# Designing a minibinder for Clostridium SecB

The target is preprotein translocase subunit SecB from Clostridium.

Target sequence: MKLDKTLYHDIQLKNVQMTGINCYLNEKLDADKKASTPLPLNIELKNGSKVISSTRGISYLKVKIQFEDKNSELFYIEVNYRGLCEAIRPIEKNDMEFYLKIQSVPMLWAYARETVNSVMLKMGLPPIILPAVNINKMIDIMNEGKKNMGE

Starting minibinder: GYFIIEVENYKNPEVVEDTIRVNGPIPTEEEANKLLEEKREEARKAVEEAAKAGDDEDLEVFTFKLPTDNIEVALAVGMLALDEFLKKRQ

Backbone model:
Amino acid sequence: MKLDKTLYHDIQLKNVQMTGINCYLNEKLDADKKASTPLPLNIELKNGSKVISSTRGISYLKVKIQFEDKNSELFYIEVNYRGLCEAIRPIEKNDMEFYLKIQSVPMLWAYARETVNSVMLKMGLPPIILPAVNINKMIDIMNEGKKNMGE
Amino acid sequence: GYFIIEVENYKNPEVVEDTIRVNGPIPTEEEANKLLEEKREEARKAVEEAAKAGDDEDLEVFTFKLPTDNIEVALAVGMLALDEFLKKRQ
């Protein structure tokens, strides 16, 4: 949900391409039990960036979803996306790299989530439903989490 | 319920990928605390191994517990935590 409208930069996602998908569902997974007692998930997001010029760069997102722990081999979904991003005005290379990693990742997650949910439905698993995200509220939640992490 | 959230990044400029990992939902705080300690011990060992490999492979890991049943909230918090973590490093 983070957009590229900043005081300093406007970074827009111009082109999105899925570059890979790999998925597996073990036929031994008991569909009746998973519906009533869902297993914990492990979701892993890996992000990267590549600067092309002062106005262009590429964001990368890899998403892997599986069950946590010893159940991880019962299913997995891996999707790879990349997006061409363009700034309205020139940006220094280090700043471009920073913004590509931070600001463009939520944009690619929206595309990856759609693919993941489509695959999960085909597997007979409940989809991940993304609620409306309020950035200020999420910052407040994170600040409260920092306080608890000091424990 | 609870989620365990991990944020990982390498300080080495040749490592271009950061990681957000979200595990849950976990039904009880006791189970969540157990998993949190397991993940923190794993993280401590990983940071130690990276330090042995040299300064250019330095790894930072931040692992915490979030009280929520909502996986999308956990993902959003993980994304915000990575953003804040990176800002502190720069």
């Amino acid at each position: 949900m983070k957009l590229d409208k900043t005081l300093y930069h406007d970074i827009q996602l111009k082109n999105v391409q899925m570059t890979g998908i790999n998925c597996y569902l073990n036929e031994k997974l008991d569909a009746d039990k998973k519906a009533s007692t869902p297993l914990p998930l492990n979701i892993e997001l890996k992000n990267g960036s590549k600067v092309i010029s002062s106005t262009r760069g590429i964001s990368y997102l890899k998403v892997k979803i599986q069950f946590e722990d010893k159940n991880s081999e019962l299913f997995y979904i891996e999707v790879n996306y990349r997006g061409l991003c363009e700034a309205i005005r020139p940006i220094e290379k280090n700043d471009m790299e920073f913004y590509l990693k931070i600001q463009s990742v939520p944009m690619l997650w929206a595309y990856a989530r759609e693919t993941v949910n489509s695959v999960m439905l085909k597997m007979g698993l409940p989809p991940i439903i993304l609620p409306a995200v309020n950035i200020n509220k999420m910052i407040d939640i994170m600040n409260e989490g920092k306080k608890n992490m000091g424990e | 319920g609870y989620f365990i959230i991990e944020v990982e990044n390498y300080k080495n400029p040749e490592v271009v990928e950061d990681t957000i990992r979200v595990n849950g939902p976990i039904p009880t705080e006791e189970e969540a605390n157990k998993l949190l300690e397991e993940k923190r011990e794993e993280a401590r060992k990983a940071v130690e191994e990276a330090a042995k490999a040299g300064d250019d492979e330095d790894l930072e890991v931040f692992t915490f517990k979030l009280p929520t049943d909502n996986i999308e909230v956990a993902l959003a918090v993980g994304m915000l935590a990575l953003d804040e973590f990176l800002k502190k490093r720069q």

All structures and binding effects described here come from computational prediction, not laboratory measurement.

## Design 1: D18L

The D18L variant shows greatly reduced predicted binding. The binder's Asp18, on its second strand, makes a backbone hydrogen bond to target Asn47 and a salt bridge to target Lys101. With leucine, the model cannot place the binder reliably. Leucine keeps the backbone groups, so the missing charge is a plausible cause.

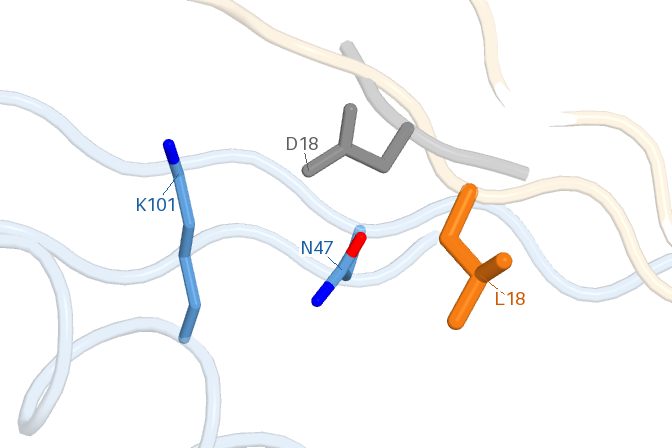
D18L near target Asn47 and Lys101, with the old side chain gray, the new one orange and target residues blue. Only one of the repeated predictions is pictured each time, with dashes for its possible hydrogen bonds; a bond that most other predictions lack is treated as absent in the text.

## Design 2: D18Y+E72D

As a result of D18Y+E72D, predicted affinity falls sharply. Tyrosine removes the same charge, while aspartate shortens the binder's Glu72, a second-helix residue that lies against target Ile128 through Pro131 and hydrogen-bonds to the Ile129 backbone. No dependable complex emerges, and either replacement could be responsible.

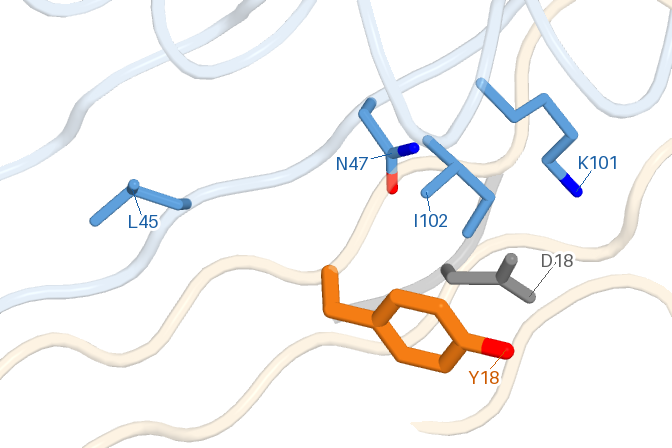
D18Y overlaid on the earlier pose, near target Asn47 and Lys101.

## Design 3: F64L+N70E

With F64L+N70E, the binder's modelled hold is looser. Its third-strand Phe64 rests on target Met149, and its loop residue Asn70 grazes target Pro131. Neither new side chain keeps a steady contact. The binder shifts, gaining a salt bridge from Glu72 to target Lys137 but losing a hydrogen bond from Thr19 to target Lys46.

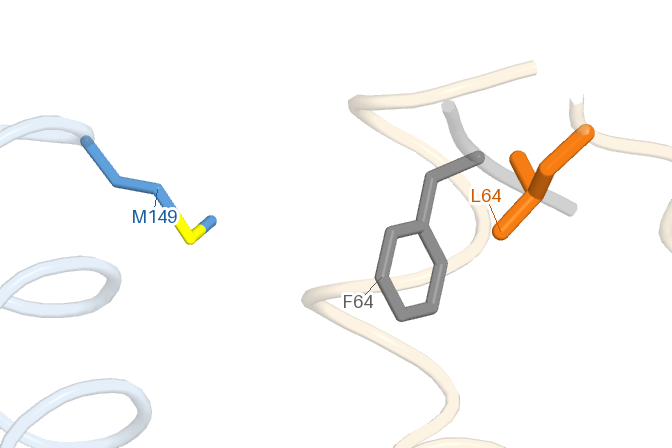
F64L beside target Met149.

## Design 4: G24K

G24K is probably a much worse binder, according to the prediction. The binder's Gly24 ends the second strand with a backbone hydrogen bond to target Leu41. With lysine, no credible binding position is found, perhaps because the site needs glycine's small size or backbone freedom.

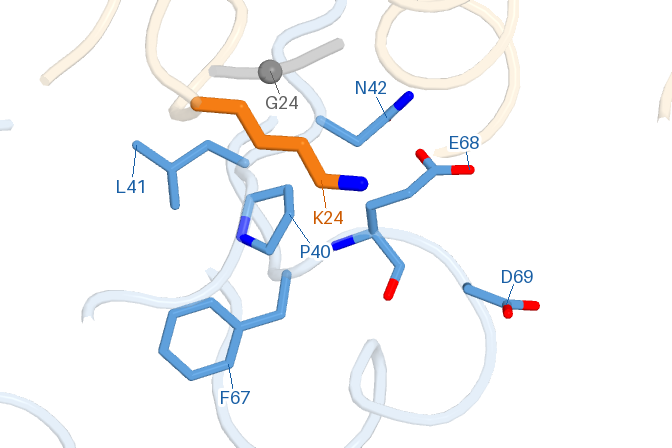
G24K overlaid on the earlier pose, near target Pro40, Leu41 and Asn42.

## Design 5: F64T+I71Q

The model suggests that F64T+I71Q leaves affinity lower than before. Threonine gives up the contact with target Met149. On the binder's second helix, Ile71 sits against target Leu41 and Ile43, whereas glutamine touches Ile43 and Pro131. The binder moves, and its Leu75 and Met79 lose target Ile43 and Trp109, respectively. Both replacements add polarity against greasy surfaces, which may explain the decline.

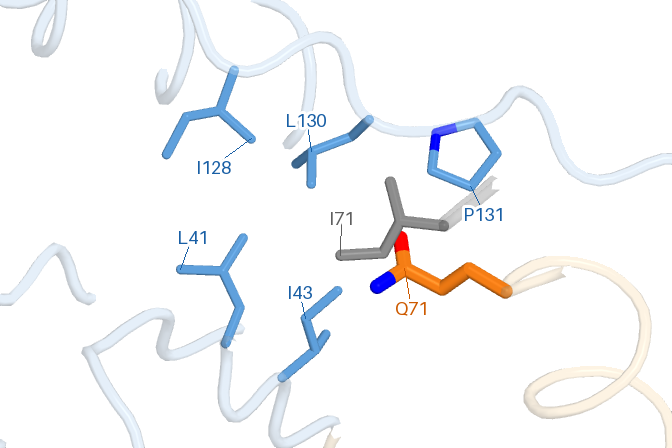
I71Q among target Leu41, Ile43 and Pro131.

## Design 6: V22E

V22E appears, in the model, to impair binding severely. The binder's Val22 pairs its backbone with target Ile43, and with glutamate the binder's placement becomes uncertain. Valine's compact, branched side chain suits strands, while a longer, charged one may fit poorly here.

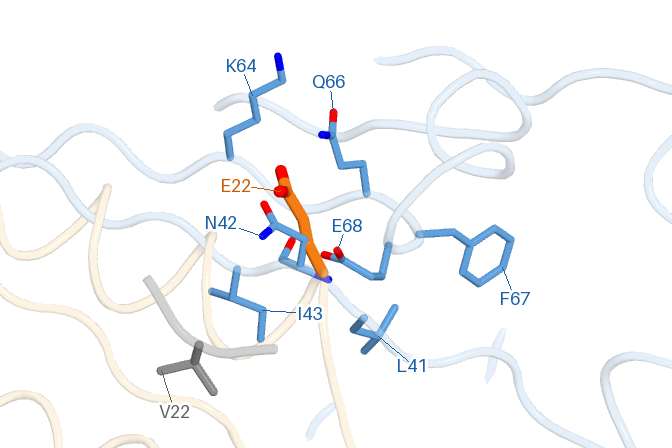
V22E overlaid on the earlier pose, near target Leu41, Asn42 and Ile43.

## Design 7: R21Q+L35F

The R21Q+L35F variant shows reduced predicted binding. The binder's second-strand Arg21 forms a salt bridge with target Glu44 but lies near positive Lys46. Glutamine rests on Lys46, shedding both attraction and repulsion. On the first helix, Leu35 brushes target Glu68, while phenylalanine finds no lasting contact. The binder shifts and loses its backbone bond from Asp18 to target Asn47. The salt bridge may outweigh the repulsion, though R21Q is not tested alone.

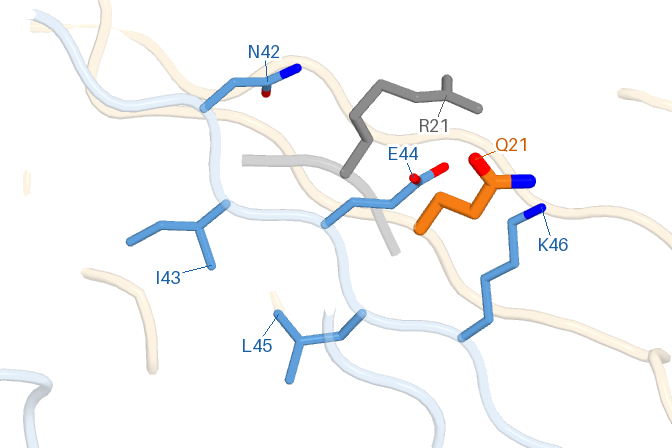
R21Q beside target Glu44 and Lys46.

## Design 8: G24A

As a result of G24A, computed affinity drops steeply. Alanine adds only a methyl group where the binder pairs with target Leu41, yet no convincing complex forms. Taken with G24K, this points to a need for glycine itself.

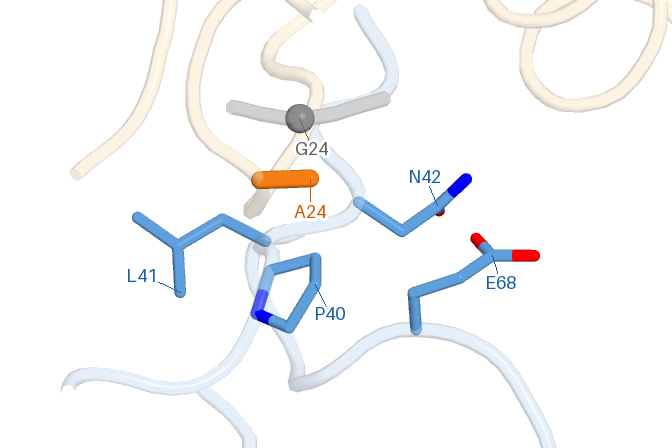
G24A overlaid on the earlier pose, near target Pro40 and Leu41.

## Design 9: E17L+N70V

With E17L+N70V, the predicted hold is far looser. The binder's second-strand Glu17 lies against target Lys46 and forms a salt bridge with target Lys62. Leucine removes that charge, and valine makes loop position 70 nonpolar. The model settles on no reliable arrangement. The lost charge is a suspect, but the two effects cannot be separated.

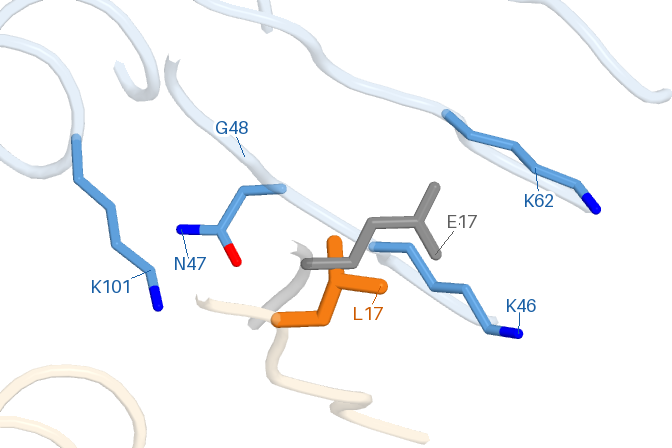
E17L near target Lys46 and Lys62.

## Design 10: A76E

A76E is predicted to be a better binder. Ala76, on the binder's second helix, has no consistent target contact, whereas glutamate reaches target Met138. The binder's Val22 also settles against target Ile43, while Thr19 loses its packing against target Lys46. Added reach may be what helps, since no new salt bridge appears. This design becomes the baseline.

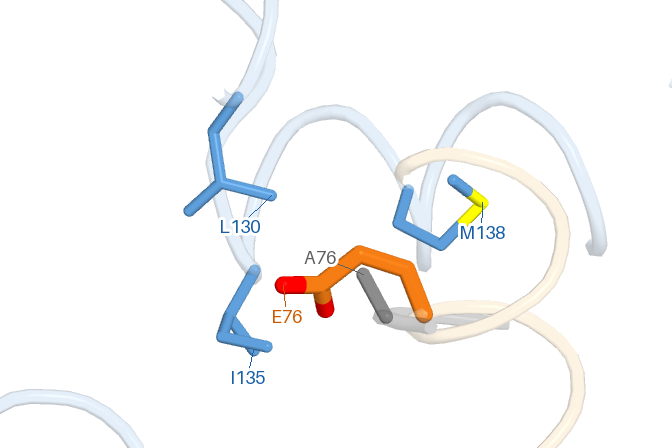
A76E near target Leu130, Ile135 and Met138.

## Design 11: N23W

The model suggests that N23W leaves affinity about where it was. In the baseline, the binder's second-strand Asn23 touches target Glu68. Tryptophan keeps that contact and both packs against and hydrogen-bonds to target Asn42. There seems to be room for bulk but little reward, and the baseline stays.

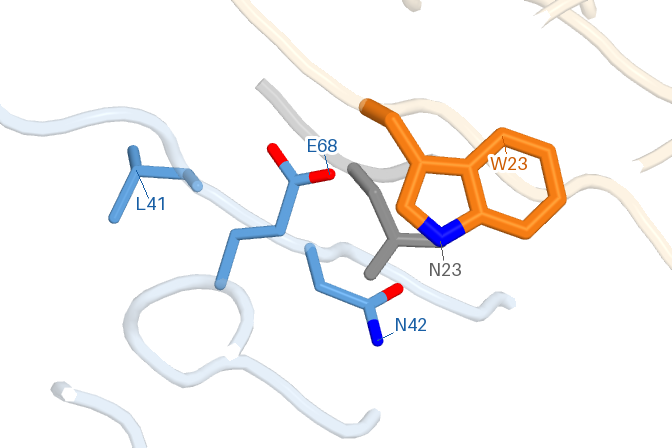
N23W beside target Asn42 and Glu68.

## Design 12: L35Y

L35Y appears to have little effect on predicted binding. Tyrosine turns the first helix's glancing contact with target Glu68 into a hydrogen bond. Losses elsewhere, including the packing of the binder's Val22 against target Ile43, may offset it. The replacement is not kept.

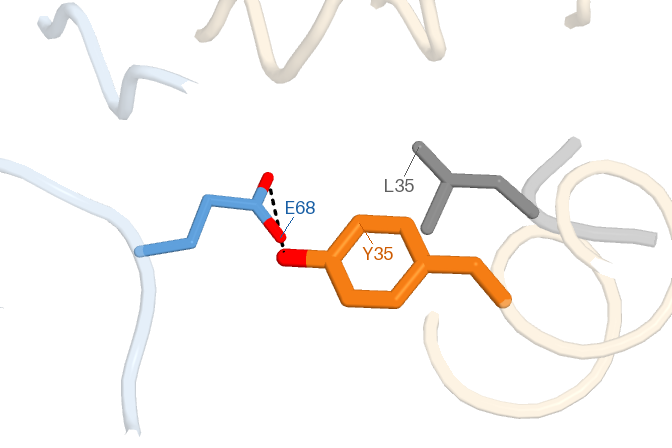
L35Y beside target Glu68.

## Design 13: E17M+V22F

The E17M+V22F variant shows greatly reduced predicted binding. Methionine touches target Lys46 and Gly48, as the binder's Glu17 does in the baseline. Phenylalanine keeps Val22's contacts with target Ile43 and adds Leu45, while the binder's Glu72 loses its hydrogen bond to target Ile129. These modest changes do not explain so large a fall, though lost charge or crowding could contribute.

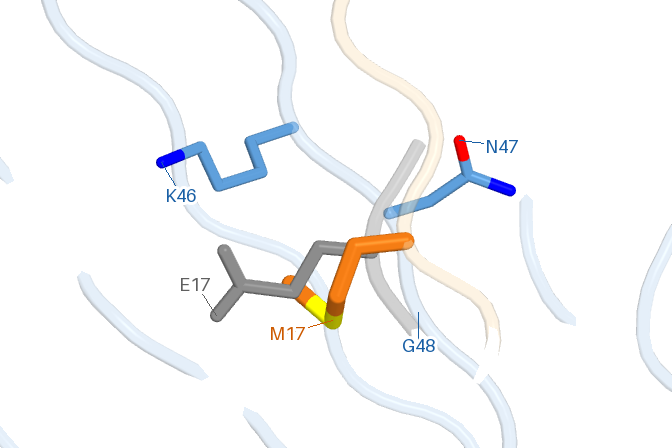
E17M beside target Lys46, Asn47 and Gly48.

## Design 14: D18E+E72Q

As a result of D18E+E72Q, predicted affinity increases. In the current baseline, the binder's Asp18 bonds to the backbone of target Asn47 but lacks its earlier salt bridge to Lys101. The longer glutamate makes both. Gln72 keeps the hydrogen bond and packing with target Ile129 but leaves Leu130 and Pro131, and the binder shifts. Better reach to Lys101 and less charge against a nonpolar loop could each help. Both replacements join A76E in the baseline.

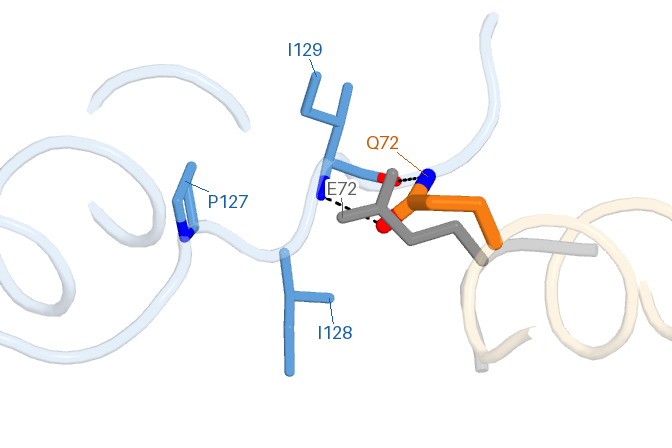
E72Q near target Pro127, Ile128 and Ile129, with the old binder overlaid on the new pose.

## Design 15: V16T

With V16T, the modelled hold is neither appreciably tighter nor looser. The binder's second-strand Val16 pairs its backbone with target Ser49, and the similarly shaped threonine does likewise. A backbone hydrogen bond from the binder's Pro13 to target Lys93 disappears at little apparent cost. The baseline keeps valine.

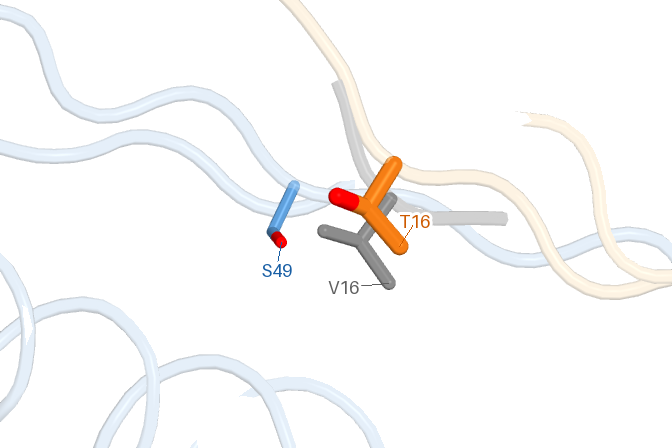
V16T beside target Ser49.

## Design 16: E14D

E14D is probably neutral, according to the prediction. The binder's loop residue Glu14 lies against target Lys50 and forms a salt bridge with it. Aspartate still touches Lys50, but bridges to target Lys93 and adds a backbone bond to target Val51. Trading one lysine for another may explain the tie, and the baseline keeps glutamate.

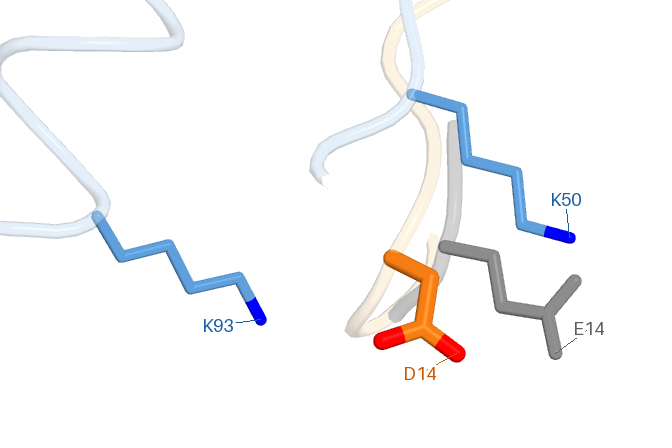
E14D near target Lys50 and Lys93.

## What the predictions favor

The best design carries D18E+E72Q+A76E and is predicted to bind far better than the starting one, with a confidently modelled interface.

Final sequence: GYFIIEVENYKNPEVVEETIRVNGPIPTEEEANKLLEEKREEARKAVEEAAKAGDDEDLEVFTFKLPTDNIQVALEVGMLALDEFLKKRQ

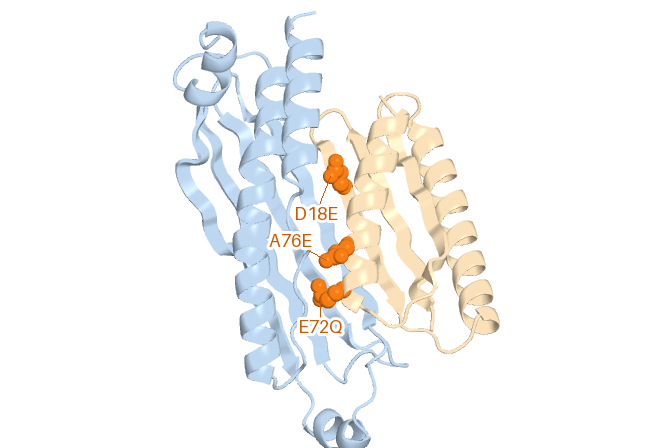
The final complex, with the target pale blue, the binder pale orange and the side chains that differ from the start as orange spheres.

The predictions favor a binder strand that pairs with the target's own: binder positions 16, 18, 20, 22 and 24 bond to target Ser49, Asn47, Leu45, Ile43 and Leu41, respectively. Along that strand, they favor glycine at 24, compact valine at 22 and an acid at 18 that can reach target Lys101. Paired replacements give weaker support to glutamate at 17 and to arginine at 21, opposite target Glu44. Positions 14, 16, 23 and 35 tolerate some variation without gain.

On the binder's second helix, the best design sets nonpolar Ile71, Leu75 and Met79 against the patch formed by target Ile43, Trp109 and Pro131. Gln72 hydrogen-bonds to the backbone of target Ile129, and Asp83 forms a salt bridge with target Lys137. Glutamate is favored over alanine at 76, although its contact with target Met138 does not persist in the final model.

The predictions argue against any side chain at 24, a charge at 22 or a nonpolar residue at 18. More tentatively, they discourage bulk at 22, a smaller residue at 64 and polarity at 71.